Interviewer: The target is an Arm DNA-binding domain-containing protein from Bacteroidales, possibly just one domain of it.

Target sequence: MRSTFKLLFYINRNKVKSDGTTAVLCRINIDGKKSAVTTGIYCKPGDWDSKKCEIKTARENNRLAAFRSRLEEAYGNLLRNQGVVTAELLKTTVSGANSVPEYLL

Starting antibody Fv, numbered sequentially along each chain (H: heavy, L: light): VH: EVQLVQSGAEVKKPGESLKISCKGSGYTKKFYQDGWVRQMPGKGLEWMGFILTFDSKTNYAPSFQGQVTISADKSISTAYLQWSSLKASDTAMYYCARQDIRNIFNGQDSWGQGTLVTVSS VL: DIQMTQSPSSLSASVGDRVTITCRASQSIEKYLAWYQQKPGKAPKLLIYAASKLQSGVPSRFSGSGSGTDFTLTISSLQPEDFATYYCQQYYNGRRTFGQGTKVEIK

This is the structural model for those sequences.
Amino acid sequence: MRSTFKLLFYINRNKVKSDGTTAVLCRINIDGKKSAVTTGIYCKPGDWDSKKCEIKTARENNRLAAFRSRLEEAYGNLLRNQGVVTAELLKTTVSGANSVPEYLL
Amino acid sequence: EVQLVQSGAEVKKPGESLKISCKGSGYTKKFYQDGWVRQMPGKGLEWMGFILTFDSKTNYAPSFQGQVTISADKSISTAYLQWSSLKASDTAMYYCARQDIRNIFNGQDSWGQGTLVTVSS
Amino acid sequence: DIQMTQSPSSLSASVGDRVTITCRASQSIEKYLAWYQQKPGKAPKLLIYAASKLQSGVPSRFSGSGSGTDFTLTISSLQPEDFATYYCQQYYNGRRTFGQGTKVEIK
Repeated sequence: MRSTFKLLFYINRNKVKSDGTTAVLCRINIDGKKSAVTTGIYCKPGDWDSKKCEIKTARENNRLAAFRSRLEEAYGNLLRNQGVVTAELLKTTVSGANSVPEYLL
Repeated sequence: EVQLVQSGAEVKKPGESLKISCKGSGYTKKFYQDGWVRQMPGKGLEWMGFILTFDSKTNYAPSFQGQVTISADKSISTAYLQWSSLKASDTAMYYCARQDIRNIFNGQDSWGQGTLVTVSS
Repeated sequence: DIQMTQSPSSLSASVGDRVTITCRASQSIEKYLAWYQQKPGKAPKLLIYAASKLQSGVPSRFSGSGSGTDFTLTISSLQPEDFATYYCQQYYNGRRTFGQGTKVEIK
């Protein structure tokens, strides 16, 4: 496979909720095309390590690692089963309301 | 609910060309795999190949590579199966089957009603 | 090319019987296995996807199990409308392959 696939986790420090937390986002870059998806994980900006692109607490990082594994598995399955993956397709696959991947059950 | 409607039955002679269609209805999304399945009289199901509607890439089963052409027009949600020169052995029922490829574990959850193709002298 | 072998090729059963159909892949397909039901003159209908997941609208008497190479479709209590031909299909590696089918007939 010659496709490039990169993930970057980040937060937007300007979009903090009233409870003091912000969403951890994931930028998906496939073959130079980008899309962003929320991880569904929230943290306080002070708990985010911008150098390591992770949450400072181990428990929350386990959830982030599970999300990364979910995306990597979805990418591999799409590439293997369909022969093509785009950032848009991967985003809709993991965020779709009617998608029920086995690893989410 | 997705409904797939196929073109009507065909009676042809060997050597003639044919293009049959499968049109989707009831959905607006563009991430589909449209596959074709042959069923010869009294026989089981045979996967022929598919087209991805997003980028028009095709994948053919080895025994059908070069024997048929699969294409799509995503502006009208329609897939096609085409022969340039029919043989009597092409006599079969042909089904289209669609998968929403955003669900990575789905099977083919939508099927057309079938198109009977009869090729005889 | 992944071959799918179904067993048995046909069976006779009575209403209320428990029916078991097996499917073997020539190599691991993980859980990328579907079961279809086909009645004469009709298009196939998806019953089970991902080896064990019941498709919406399919009665709970149908169940699927297995992973890797060995898979089973079970009908816990056969009903009159279940007399049909059943096919497994792998969809693991960018190709799809059907088993040869199992015809379930009235005893």

Designer: Every structure and effect on binding here is a computed prediction, not a measurement.

Interviewer: The first trial is H:F31L+H:F54S. H:Phe31 rests against target Glu88 and Leu89, and H:Phe54 against Thr86. How would you characterise the impact on the bound state?

Designer: It is predicted to be destabilised, with no reliable pose. Losing aromatic surface may be the cause, but I can't separate the replacements.

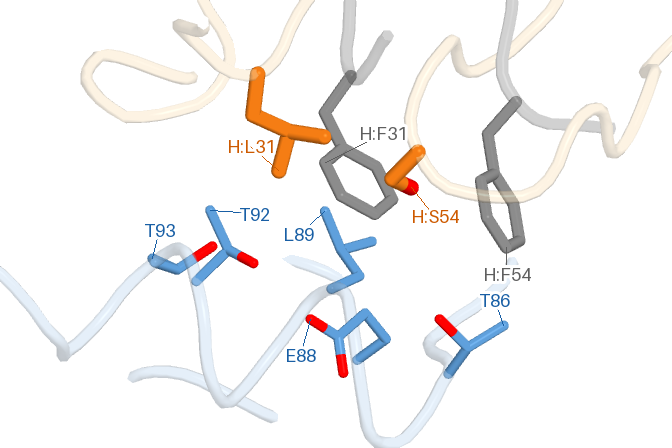
H:F31L+H:F54S near target Thr86, Glu88 and Leu89, with old side chains gray, new ones orange and target residues blue. Throughout, dashed lines are the polar contacts of just the one model drawn; some don't hold up in repeat predictions, and the text doesn't count them.

Interviewer: Next is H:N103S+H:F105L+L:Y91R+L:Y92K. In that order, the old residues graze target Asn98, lie against Glu102, graze Asn81 and lie against Arg80. Would dropping this variant mean missing a better binder?

Designer: No, predicted binding declines, and the pose is uncertain. New positive charges near target Arg80 could be repelled, though that is a guess.

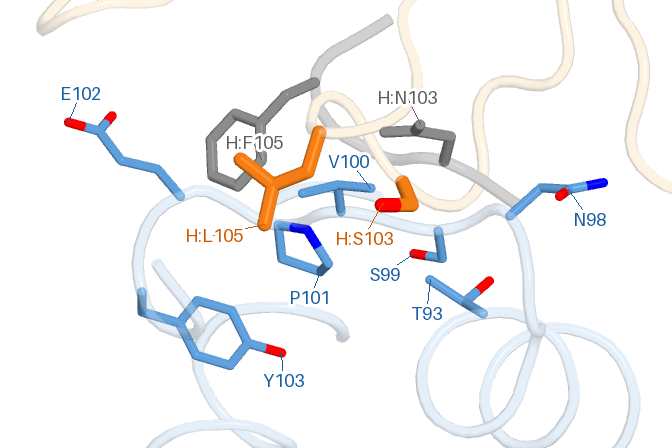
H:F105L and H:N103S, laid onto the parent's pose, near target Asn98 and Glu102.

Interviewer: Does H:I101F+L:Y92F+L:G94A+L:R96P give the target a stronger partner? H:Ile101 contacts target Gln82 and Leu89, L:Tyr92 contacts Arg80, and L:Gly94 and L:Arg96 hydrogen-bond to the backbones of Arg80 and Asn81, respectively.

Designer: A weaker one is predicted, without a dependable pose. Proline cannot donate arginine's hydrogen bond and may distort the loop, but any of these replacements could contribute.

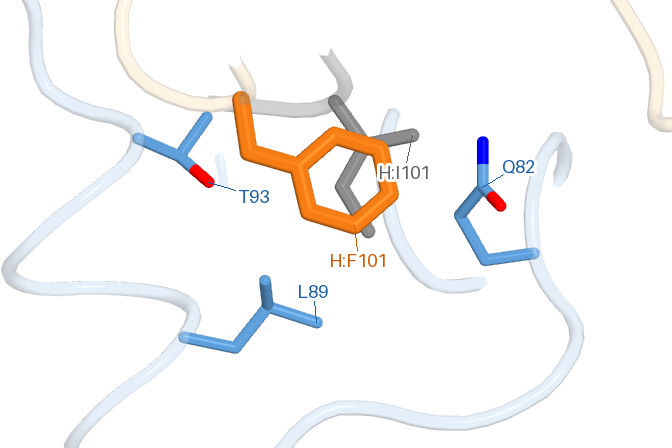
H:I101F beside target Gln82, Leu89 and Thr93.

Interviewer: L:Tyr91 only brushes target Asn81. After L:Y91S alone, does binding go down?

Designer: Yes, in the prediction, and the pose is unresolved. So faint a contact doesn't explain the loss.

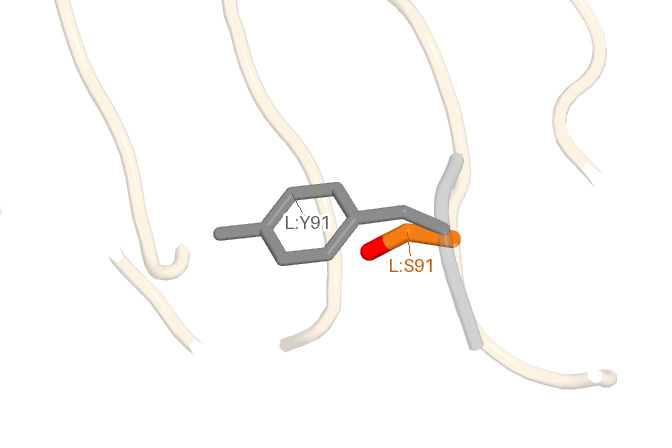
L:Y91S laid onto the parent's pose, with no target residue close enough to draw.

Interviewer: If we swap in H:F54Y, at the ring touching target Thr86, does the binder hold on any differently?

Designer: It is predicted to lose hold, with no trustworthy placement. Tyrosine adds only a hydroxyl, so perhaps there is no room or bonding partner for it.

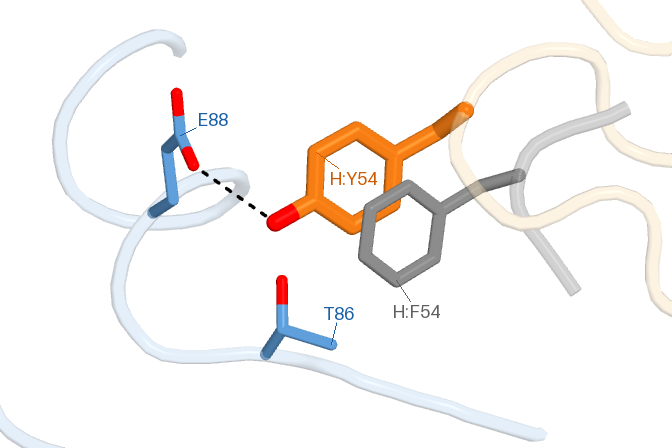
H:F54Y near target Thr86 and Glu88.

Interviewer: Is H:I101W, where isoleucine meets target Gln82 and Leu89, a gain or a loss?

Designer: Seemingly a loss, and the modelled pose is unreliable. Phenylalanine here was also part of a weaker variant, so I suspect the space suits a compact aliphatic side chain.

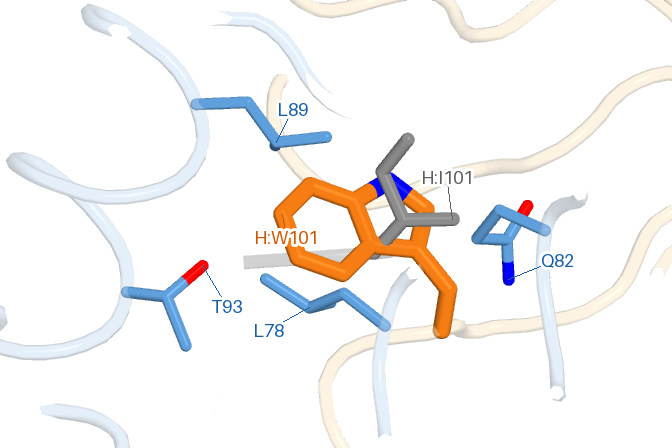
H:I101W among target Leu78, Gln82, Leu89 and Thr93.

Interviewer: What does H:F105L by itself do to the bound state? The phenylalanine lies against target Glu102.

Designer: It is predicted to stabilise it, and this becomes the parent. H:Leu105 contacts target Asn77, and H:Ile104 gains Thr93, while H:Leu52 loses Gln82 and L:Lys53 loses target Leu105. The smaller side chain may let the loop settle against the target's helices. Its companions in the second trial apparently masked the benefit.

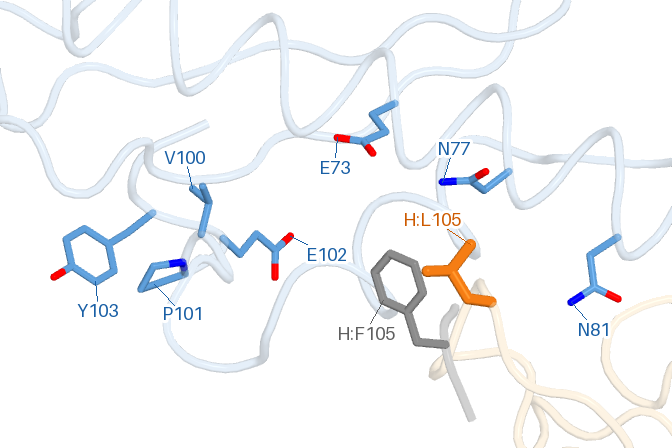
H:F105L with target Asn77, Asn81 and Glu102.

Interviewer: L:Gly94 makes a backbone-to-backbone hydrogen bond with target Arg80. Would I miss a better binder by skipping L:G94K?

Designer: Yes, keep it; predicted binding improves, making it the parent. Lysine preserves that bond and lies along target Gln82. H:Phe50 also meets Gln82, and L:Tyr91 forms a backbone hydrogen bond with Asn81. H:Ile104 trades its own bond to Asn81 for packing and leaves Ala74 and Thr93. Lysine's long chain probably supplies surface that glycine lacks.

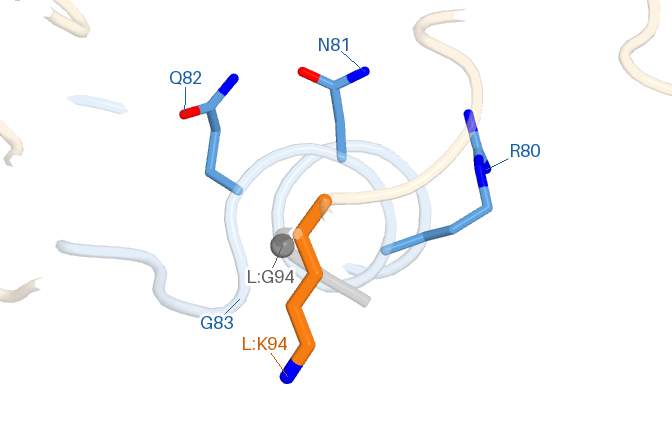
L:G94K beside target Arg80, Asn81, Gln82 and Gly83.

Interviewer: Does H:K29G+H:Q33S+H:D55N+H:G107E make a stronger partner? H:Gln33 hydrogen-bonds to target Gln82, H:Asp55 skims Val84 and Thr86, and the others have no steady contact.

Designer: No, a weaker one is expected. H:Ser33 hardly reaches Gln82, H:Asn55 only skims Val84, and the others still make no steady contact. L:Lys94 loses Gln82 and L:Arg96 its bond to Asn81. Loosening around those target residues may outweigh gains such as a salt bridge from H:Lys30 to Glu88.

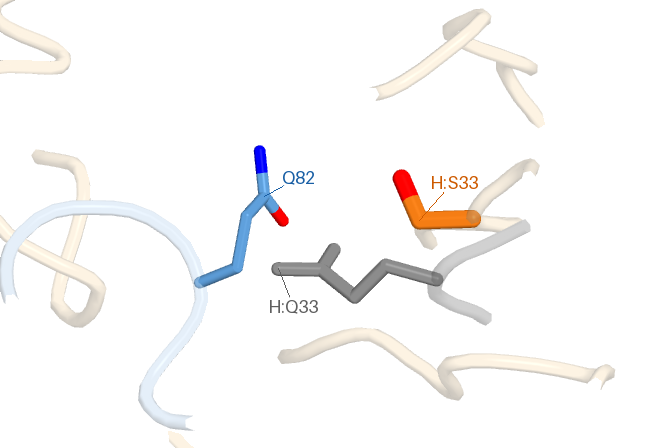
H:Q33S beside target Gln82.

Interviewer: H:Lys57 touches target Val84, while L:Tyr92 rests on Arg80 and makes backbone hydrogen bonds with it and Asn81. Does binding fall with H:K57W+L:Y92E?

Designer: Yes, computed binding falls. Tryptophan spreads across target Gln82, Gly83 and Val84, and glutamate forms a salt bridge with Arg80, but the backbone bonds disappear. Those may matter more than an exposed charge pair, though tryptophan could also be responsible.

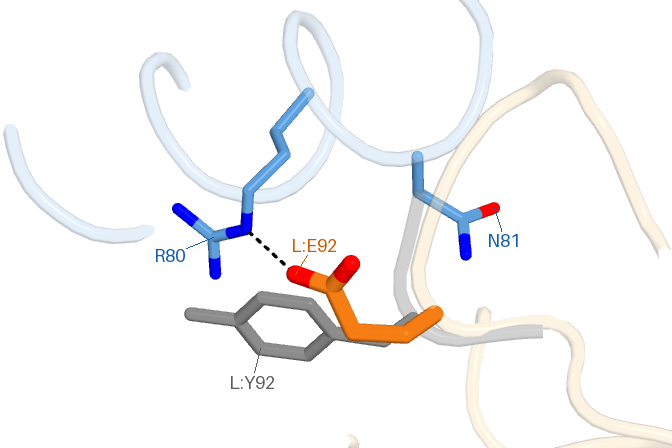
L:Y92E beside target Arg80 and Asn81.

Interviewer: Does H:R102A+H:Q108A change the hold? H:Arg102 leans on target Thr92, and H:Gln108 has no steady contact.

Designer: It is predicted to hold on better and becomes the parent. H:Ala102 makes a backbone hydrogen bond with target Thr93 and touches Asn98, which H:Lys29 and H:Phe31 also reach. H:Lys30 pairs with Glu88, although H:Gln33 loses its bond to Gln82 and L:Tyr92 its bond to Asn81. Removing arginine's bulk may allow a closer approach, but H:Ala108, still out of contact, could help indirectly.

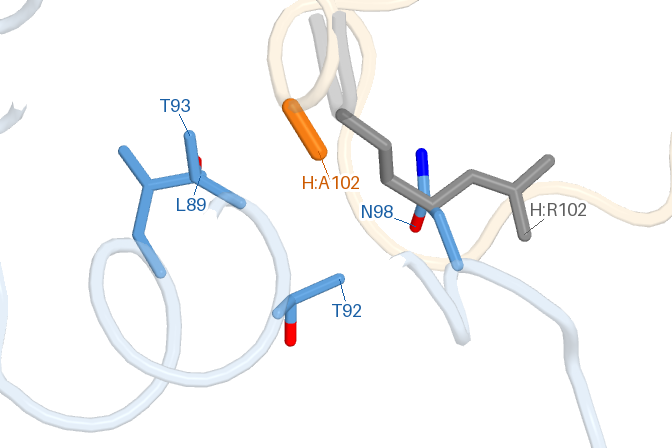
H:R102A near target Thr92, Thr93 and Asn98, with the old binder laid onto the new pose.

Interviewer: H:Gln99 has no lasting target contact. Is H:Q99R a gain or a loss?

Designer: A loss, by the prediction. Arginine hydrogen-bonds to target Asn81, as L:Tyr92 does again, but H:Lys29, H:Phe31 and H:Asp100 lose their contacts with Asn98. Accommodating the longer side chain may shift the binder.

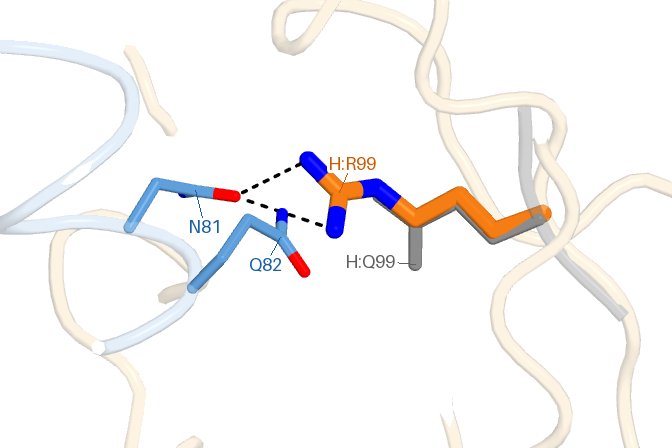
H:Q99R near target Asn81 and Gln82, with the old binder laid onto the new pose.

Interviewer: H:Ala102 engages target Thr93 and Asn98, and H:Ile104 sits against Asn77 and Asn81. How does H:A102S+H:I104V affect the bound state?

Designer: It is destabilised in the model. Serine keeps the Thr93 bond but loses Asn98, and valine contacts Leu78 instead. H:Gln33 regains Gln82, while H:Lys29 and H:Phe31 leave Asn98 and the Glu88 salt bridge breaks. Valine may be too short, or serine too polar.

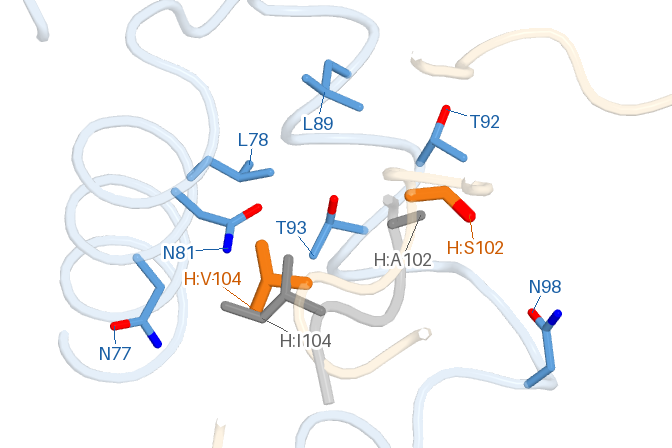
H:I104V and H:A102S near target Asn77, Leu78, Asn81, Thr93 and Asn98.

Interviewer: Take H:F31M+H:L52S+L:Y91F+L:Y92T. H:Phe31 covers target Glu88, Leu89, Thr92 and Asn98, and H:Leu52 touches Gln82. L:Tyr91 and L:Tyr92 make backbone hydrogen bonds with Asn81 and Arg80, respectively. Would discarding it cost me a better binder?

Designer: No, predicted binding declines sharply, leaving no credible pose. Shrinking several packing residues at once plausibly removes too much surface.

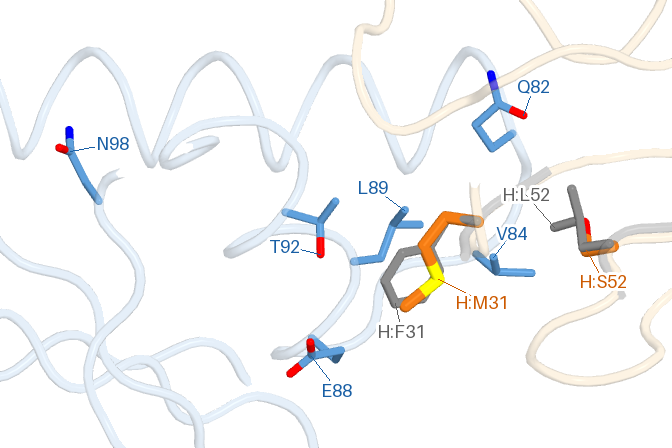
H:F31M and H:L52S near target Gln82, Val84, Glu88, Leu89, Thr92 and Asn98.

Interviewer: Is H:F31S+L:Y91V a stronger partner? It replaces that same ring over target Leu89 and the tyrosine bonded to Asn81.

Designer: It is predicted to be far weaker, and cannot be placed reliably. Every variant replacing H:Phe31 has fared worse, suggesting its ring matters, though it never changes alone.

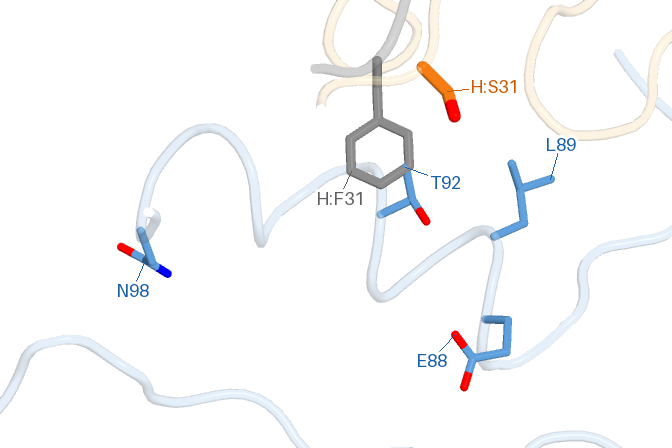
H:F31S facing target Glu88, Leu89, Thr92 and Asn98.

Interviewer: Does binding drop after H:D55E+H:N103R+L:Y32F+L:N93T? H:Asp55 grazes target Val84, H:Asn103 has no steady contact, L:Tyr32 grazes Asn77 and Arg80, and L:Asn93 grazes Arg80 and Asn81.

Designer: No, predicted binding rises, and this becomes the parent. H:Glu55 settles on target Val84 and Thr86, and L:Phe32 on Asn77; the other replacements add no contact. H:Gln33 bonds to Gln82 again, H:Leu52 gains Val84 and H:Ile104 gains Ala74. Glutamate's reach and phenylalanine's packing may help, but neither is isolated. Contacts to Asn98 are lost, so they seem dispensable.

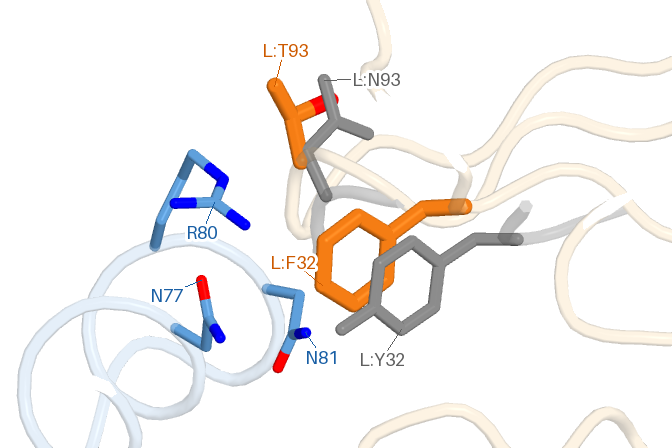
L:Y32F and L:N93T near target Asn77, Arg80 and Asn81.

Interviewer: L:Tyr91 now only skims target Asn81. With L:Y91T, is the hold any different?

Designer: Not really; the prediction is about the same, so the parent stays. L:Thr91 and H:Ile104 each gain a backbone hydrogen bond with Asn81, without evident benefit. The ring seems unnecessary in this parent, though serine fared worse in the starting design.

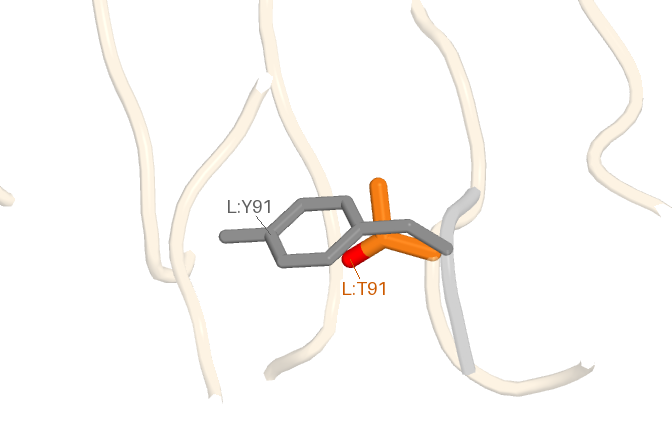
L:Y91T, with the old binder laid onto the new pose and no target residue close enough to draw.

Interviewer: And H:L52Y+L:Y91N, gain or loss? H:Leu52 contacts target Gln82 and Val84, and L:Tyr91 brushes Asn81.

Designer: A large predicted loss. H:Tyr52 keeps only Val84, and L:Asn91 still just brushes Asn81. H:Gln33 loses its bond to Gln82, although H:Asn59 gains one to that residue's backbone. The bulkier ring may disturb the fit around Gln82, but the light-chain replacement could share the blame.

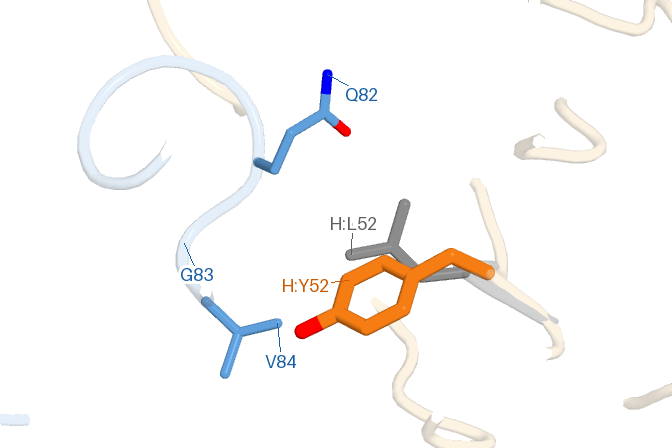
H:L52Y beside target Gln82, Gly83 and Val84.

Interviewer: Which design is best overall?

Designer: The one carrying H:D55E+H:R102A+H:N103R+H:F105L+H:Q108A+L:Y32F+L:N93T+L:G94K. It is predicted to bind far better than the start, with a confidently modelled interface.

Final sequence: VH: EVQLVQSGAEVKKPGESLKISCKGSGYTKKFYQDGWVRQMPGKGLEWMGFILTFESKTNYAPSFQGQVTISADKSISTAYLQWSSLKASDTAMYYCARQDIARILNGADSWGQGTLVTVSS VL: DIQMTQSPSSLSASVGDRVTITCRASQSIEKFLAWYQQKPGKAPKLLIYAASKLQSGVPSRFSGSGSGTDFTLTISSLQPEDFATYYCQQYYTKRRTFGQGTKVEIK

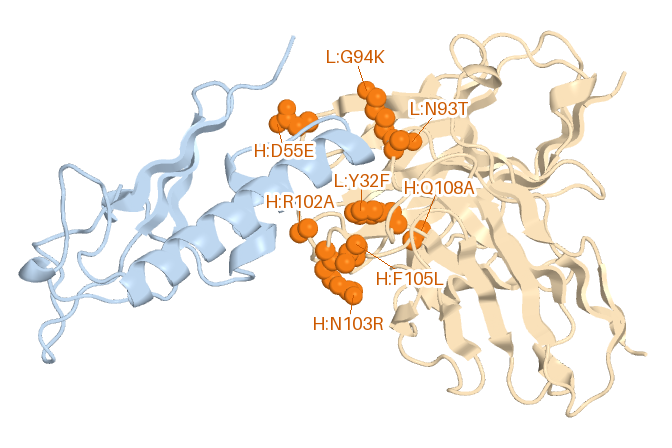
The whole final complex, target pale blue and binder pale orange, with side chains that differ from the start as orange spheres.

Interviewer: So what does this target want from a binder?

Designer: The predictions favor compact hydrophobic side chains against its helices: H:Ile101 at target Gln82 and Leu89, H:Ile104 along Ala74, Asn77, Leu78 and Thr93, and leucine over phenylalanine at H:105. Small H:Ala102 fits by Thr92. Phenylalanines at H:31 and H:54 cover Leu89, with H:Lys30 pairing with Glu88 nearby, and L:Phe32 meets Asn77.

Across target Arg80 to Val84, they favor backbone hydrogen bonds backed by packing. L:Tyr92 and L:Lys94 bond to Arg80, and L:Arg96 to Asn81. H:Gln33 bonds to Gln82, which H:Phe50, H:Leu52 and L:Lys94 surround, while H:Glu55 and H:Lys57 reach Val84.

They disfavor bulky rings at H:101, tyrosine at H:54 and arginine at H:99. On less direct evidence, avoid replacing H:Phe31, H:Leu52 or L:Tyr92, and avoid pursuing a new salt bridge or hydrogen bond at the cost of the surrounding fit.